# Pairing a minibinder with a UmuDC operon-like protein

An exposed β-strand poses a mixed chemical problem. Its backbone offers hydrogen bonds that a binder must win from water, while the side chains around it range from greasy to charged. The target here, a bacterial UmuDC operon-like protein, presents such a site to a 66-residue minibinder. Everything said below about structures and binding comes from computation, not measurement.

Target sequence: MISSEGPEGTLRLDEVTLGFQPKPGCFALQVRGDSMKNAGIFSGDTVVVEPNASPRENQIVAALIDGECTLKRLVRVKGRYFLKAENPSYPELHPRADLVIQGVVRAVIRRLD

Starting binder: MARAERDGVIIIIVEDEDEDSDIRREYLFILPGEDPYRAVEEFIRRVPRRYADEVREALEEALRAQ

Predicted complex (target, then binder):
């Protein structure tokens, strides 16, 4: 089942809709803007995040930057891990060691209307 | 703002009014059997601090509606 429309819509998370069984602590974020567009995540999308203390290279993560939650890709550059946007307009690399990872994106839900 | 919806699962929703944020909404899902107070306190750590009291109030309202 896909989440309903509107700001107060019903979001239903189940194994059939997600392709996996959500764990306790899973949360969702509705995306604003285009910082992840090259990962196929667009403004208005909802992403489902699974808490994970040990994300792997090339996963998309939710991280806190200056007290605000944001989405980044975990990348390895010259043997060190960084977080980056998936948009050339946002070239800045954030060292992984400086940031708190909230979890790993496991699903993207997009309404097509 | 923060609000909660109930359908066997408690859902708390925070809409971030800062247009420069790349997250418009954050959703917390509290499954049956979870400790709702612990779940909310963990959630509050990842939303802007100005919403913390609203999130706590939303949980209390959801629990009273049982």
């Amino acid at each position: 089942m896909i989440s309903s429309e509107g700001p107060e819509g019903t979001l239903r998370l189940d194994e059939v809709t997600l392709g996996f069984q959500p764990k306790p602590g899973c949360f969702a974020l509705q995306v604003r803007g285009d910082s992840m567009k090259n990962a196929g995540i667009f403004s208005g999308d909802t992403v489902v995040v699974e808490p994970n203390a040990s994300p792997r290279e090339n996963q998309i993560v939710a991280a806190l930057i200056d007290g605000e939650c944001t989405l980044k890709r975990l990348v390895r550059v010259k043997g060190r891990y960084f977080l980056k946007a998936e948009n050339p307009s946002y070239p800045e690399l954030h060292p992984r060691a400086d940031l708190v990872i909230q979890g790993v994106v496991r699903a993207v839900i997009r309404r097509l209307d | 703002m923060a609000r909660a919806e109930r359908d066997g699962v408690i859902i708390i929703i925070v809409e971030d009014e800062d247009e420069d944020s790349d997250i418009r909404r954050e959703y917390l899902f509290i499954l049956p059997g979870e400790d709702p107070y612990r779940a909310v306190e963990e959630f509050i750590r990842r939303v802007p601090r100005r919403y913390a009291d609203e999130v706590r109030e939303a949980l209390e309202e959801a629990l009273r509606a049982q």

In the starting model, the binder's third strand pairs with target A28 and Q30, and the preceding loop wraps around target R32. Binder Y27 and F29 lie on a nonpolar patch around target L11 and A28, while binder R46 reaches from a helix to target F27. Each trial alters the parent, the best design so far.

## The loop and its neighbouring strands

The first trial changes D to E at position 22, a loop residue that pairs its backbone with target R32 and hydrogen-bonds to target S35 and T70. The variant scores above the starting design and becomes the parent. Glutamate keeps the bonds to R32 and T70, and binder S21 gains one to R32. The longer side chain may let the loop settle better while still presenting a carboxylate.

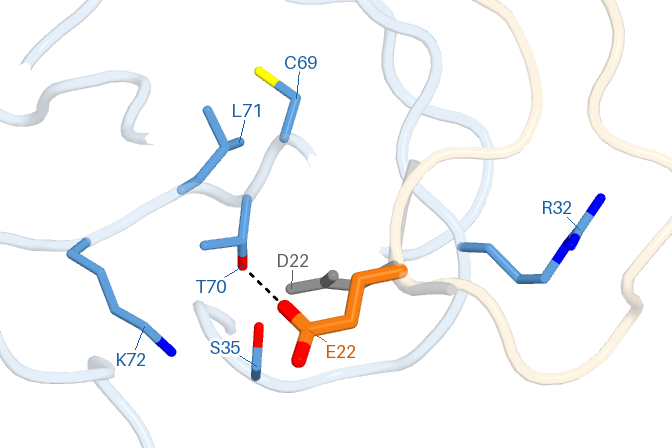
D to E at position 22 near target R32, S35 and T70, with the old side chain gray, the new one orange and target residues blue. Each close-up shows one of several predicted models, with close polar atoms joined by dashes; the text follows the consensus of the predictions, so the two can differ.

The next trial combines E to I at position 22 with R to N at position 46. The glutamate bonds to target R32 and T70, and the arginine lies against target F27 and Q102. Computed binding goes down sharply, and the parent stays. No reliable pose emerges, and this trial cannot apportion the loss between the changes.

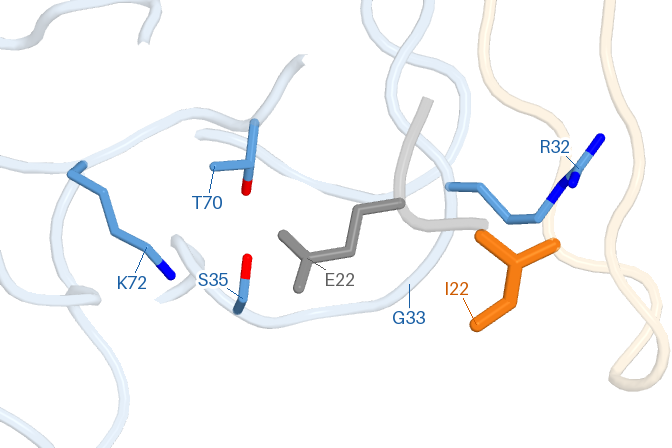
E to I at position 22, laid onto the parent's pose near target R32, S35 and T70.

On the binder's second strand comes I to T at position 13, where isoleucine only grazes the target's N-terminus. The variant scores about level with the parent and is not kept. The pose shifts and threonine finds no lasting contact, suggesting that little depends on this side chain.

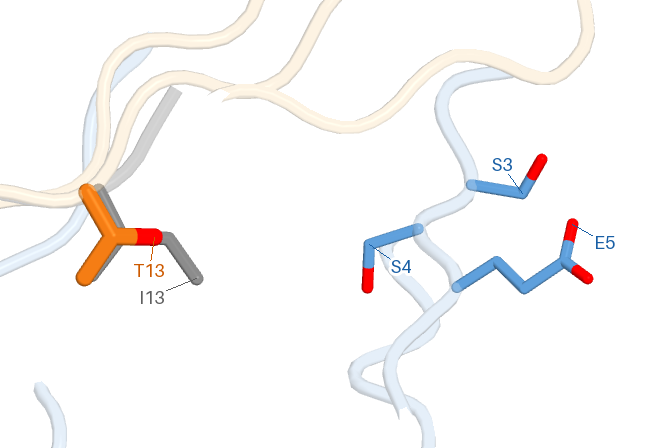
I to T at position 13 near target S3, S4 and E5.

R to D at position 25 arrives with L to A at position 31. The arginine pairs its backbone with target Q30, and the leucine rests on target P24. The pair badly underperforms in silico and is discarded, with no dependable pose. Aspartate is a poor strand former and alanine gives up nonpolar surface, so either could be responsible.

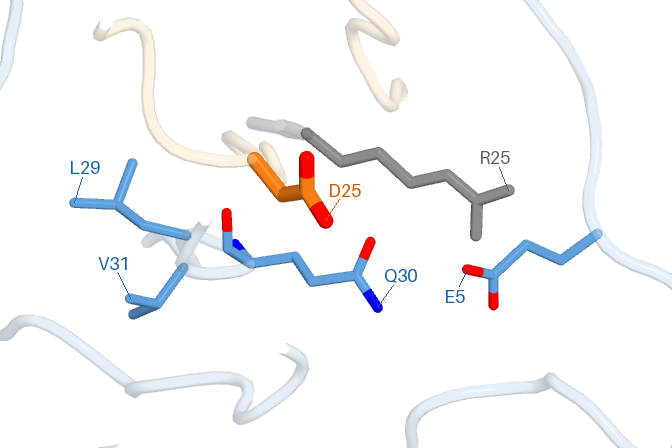
R to D at position 25, laid onto the parent's pose near target L29, Q30 and V31.

Then comes R to S at position 24, a strand residue that pairs with target Q30 and lies against the like-charged target R32. The modelled interaction is essentially unchanged, so arginine stays. Serine preserves the pairing and adds hydrogen bonds to Q30. The backbone probably matters more here than the side chain.

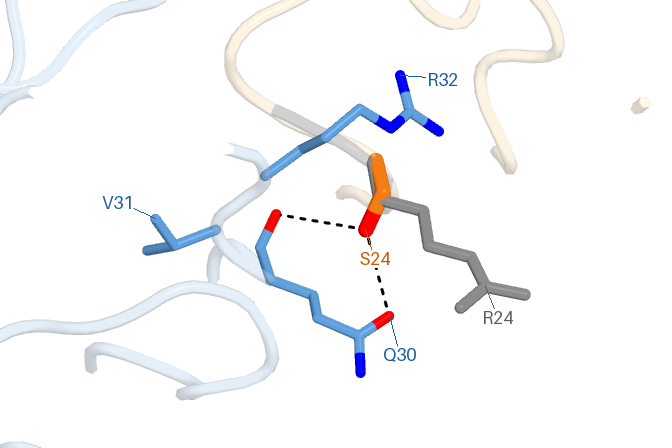
R to S at position 24 near target Q30, V31 and R32.

Two loop changes follow, E to A at position 19 and I to T at position 23. The glutamate merely brushes target R32, while the isoleucine packs against target L29. This design scores far below the parent, yields no convincing complex and is dropped. Lost nonpolar packing is plausible, but so is the loss of an acid near R32.

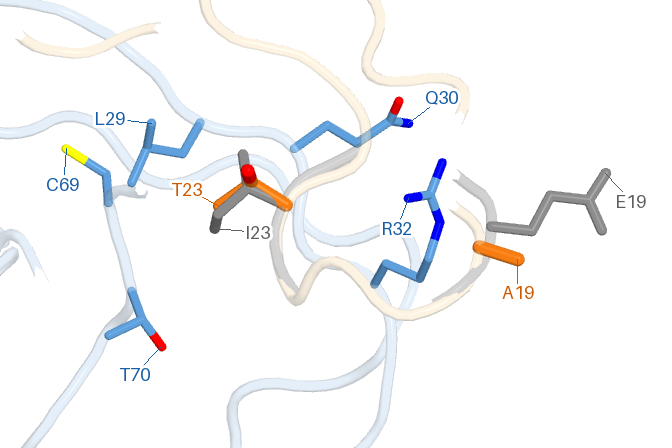
I to T at position 23 and E to A at position 19 near target L29, R32 and C69.

## The nonpolar patch and its rim

The next change is I to Q at position 11, on the second strand, where isoleucine hardly reaches target L11. Computed binding goes up, and this becomes the parent. Glutamine packs against target T10 and hydrogen-bonds to the backbone of target L11. Its amide apparently satisfies a polar group that a hydrocarbon cannot.

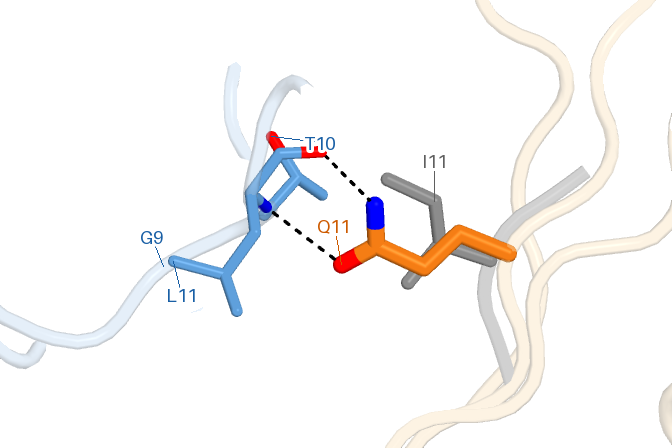
I to Q at position 11 near target G9, T10 and L11.

Y to A at position 27 is tried with R to E at position 46. The tyrosine covers target L11 and A28 and pairs with the A28 backbone, while the arginine contacts target F27 and Q102. The modelled interaction gets much weaker, and neither change is kept. With no trustworthy pose, the missing ring and the reversed charge both remain suspects.

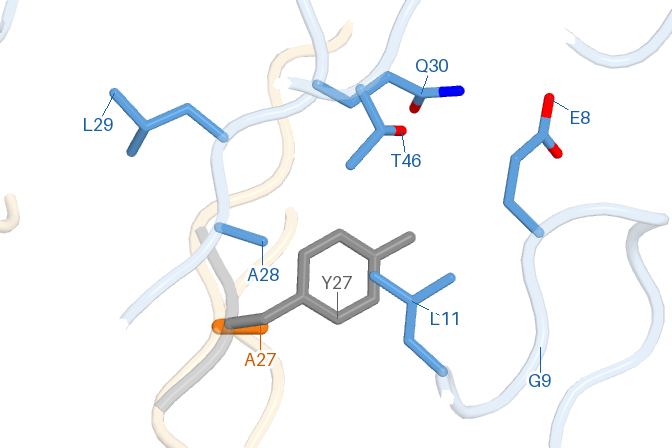
Y to A at position 27, laid onto the parent's pose near target L11, A28 and T46.

Q to L at position 11 replaces the amide that touches target T10 and bonds to target L11. The variant falls far below the parent in silico, so glutamine stays. Leucine only skims target S4, and binder F29 loses its packing on target A28. Like isoleucine, leucine cannot make the side-chain hydrogen bond, which likely explains part of the drop.

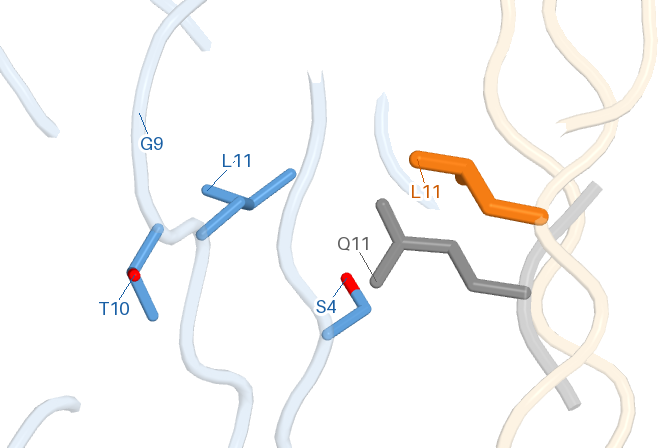
Q to L at position 11 near target S4, T10 and L11.

R to S at position 46 alters only the helix residue lying on target F27 and Q102. Computed binding drops steeply, no pose is well defined, and the change is rejected. Arginine's long chain and flat guanidinium probably cover the aromatic ring in a way that serine, asparagine and glutamate cannot.

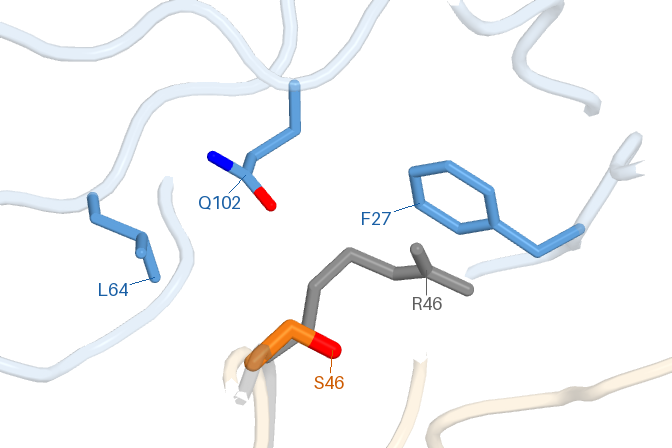
R to S at position 46, laid onto the parent's pose near target F27, L64 and Q102.

With Y to L at position 27, an aliphatic group replaces the ring over target L11 and A28. The design scores below the parent and is set aside. Leucine retains the same partners and backbone pairing, so the contacts do not explain the loss, though a broad ring may cover the patch better.

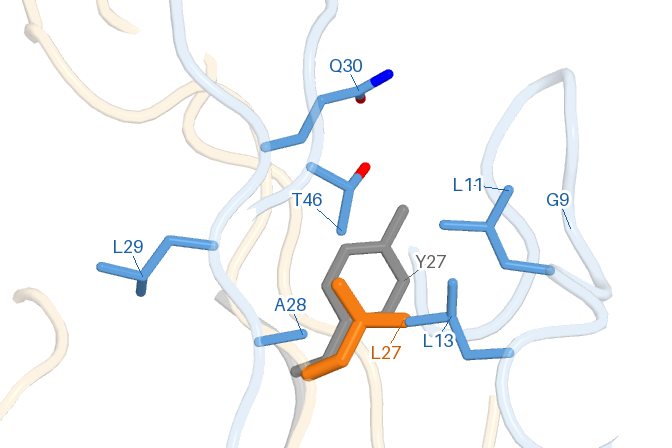
Y to L at position 27 near target L11, A28 and T46.

## The loop and the pairing strand

In the loop, S to Y at position 21 replaces a serine that hydrogen-bonds to target R32. The variant underperforms in silico and is not retained. Tyrosine packs on target E68, and the bond to R32 now comes from the backbone. The extra bulk may suit this polar corner poorly.

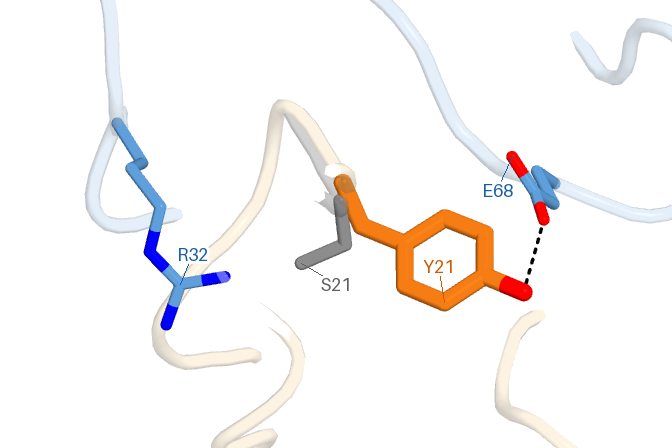
S to Y at position 21 near target R32 and E68.

Y to H at position 27 puts a different ring on target L11 and A28. The modelled interaction gets weaker, and tyrosine remains. Histidine keeps the same contacts, but it is smaller and more polar. Together with leucine, it suggests a preference for a large aromatic surface.

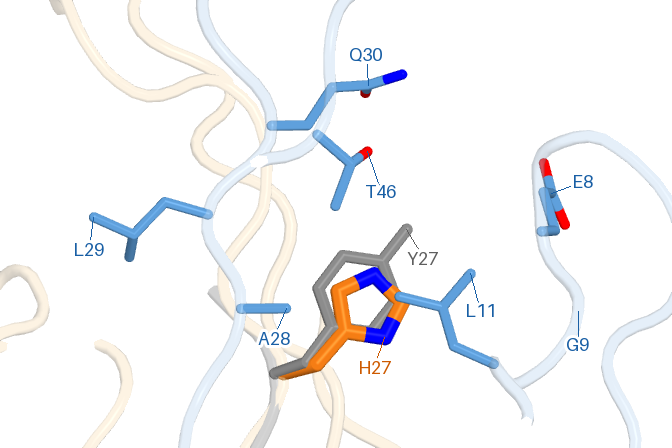
Y to H at position 27 near target L11, A28 and T46.

S to W at position 21 again replaces the serine bonded to target R32. This scores far below the parent and is discarded. Tryptophan packs on target E68 and hydrogen-bonds to it and to the target C69 backbone, yet these additions do not pay. The trend from serine through tyrosine to tryptophan suggests that bulk strains the loop.

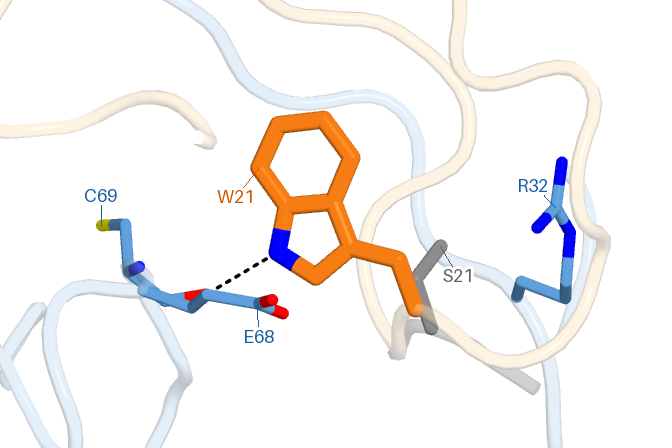
S to W at position 21 near target R32, E68 and C69.

E to I at position 22 is now tested alone. In this parent, the glutamate bonds to target S35 and T70 and pairs its backbone with target R32. Computed binding goes down heavily, leaving no credible pose, and glutamate stays. Aspartate and glutamate can both accept hydrogen bonds from target hydroxyls, whereas isoleucine presumably leaves them unsatisfied.

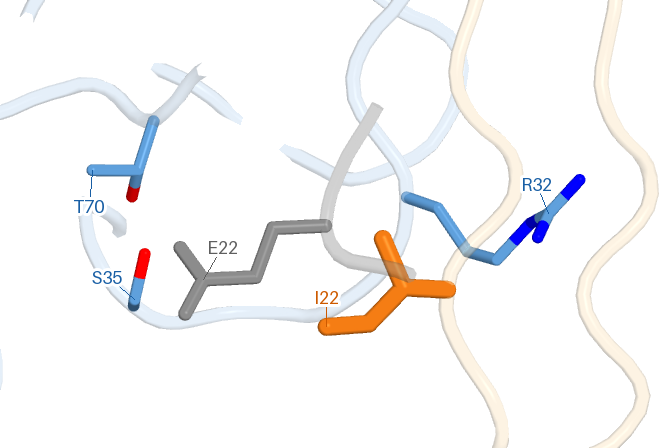
E to I at position 22, laid onto the parent's pose near target R32, S35 and T70.

On the pairing strand, E to A at position 26 comes with F to W at position 29. The glutamate lies against target L29, and the phenylalanine contacts target L11, L13, F27 and A28. The design greatly outperforms the parent in silico and replaces it. Tryptophan keeps that packing, hydrogen-bonds to the target L11 backbone and extends the strand pairing to target C26, while alanine makes only glancing contact. The indole may fit better, and removing an acid beside a leucine may help, but the two effects cannot be separated.

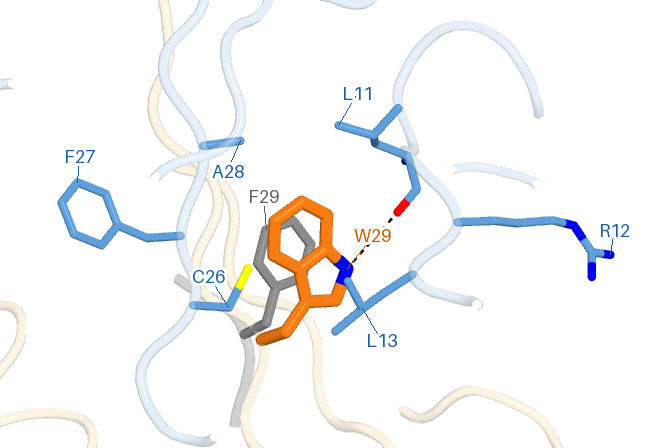
F to W at position 29 near target L11, L13, C26, F27 and A28.

## The assembled interface

This last design is the best overall. It carries Q11, E22, A26 and W29, scores far above the starting binder and has a confidently predicted interface.

Final binder: MARAERDGVIQIIVEDEDEDSEIRRAYLWILPGEDPYRAVEEFIRRVPRRYADEVREALEEALRAQ

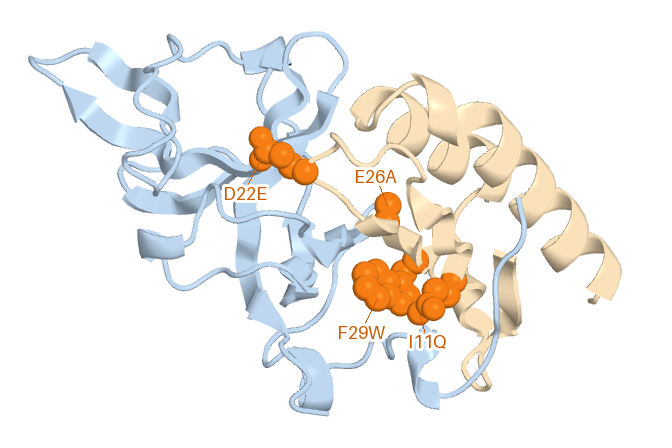
The final complex, with the target pale blue, the binder pale orange and side chains that differ from the start as orange spheres.

The predictions favor a binder that pairs its backbone along target C26, A28, Q30 and R32 and covers the adjoining nonpolar patch with large aromatics. That means tyrosine at binder position 27 and tryptophan at 29, the latter tested only alongside alanine at 26. At the edges, they favor glutamine at 11 for the target L11 backbone, glutamate at 22 for target S35 and T70, a small residue at 21, and arginine at 46 over target F27. Binder positions 13 and 24 tolerate the small polar residues tried.

The models argue against aliphatic side chains at binder positions 11 and 22, bulky rings at 21, and smaller residues at 27 or 46. Binder E19, I23, R25 and L31 are best retained for now, since they were changed only in pairs and both pairs scored far lower.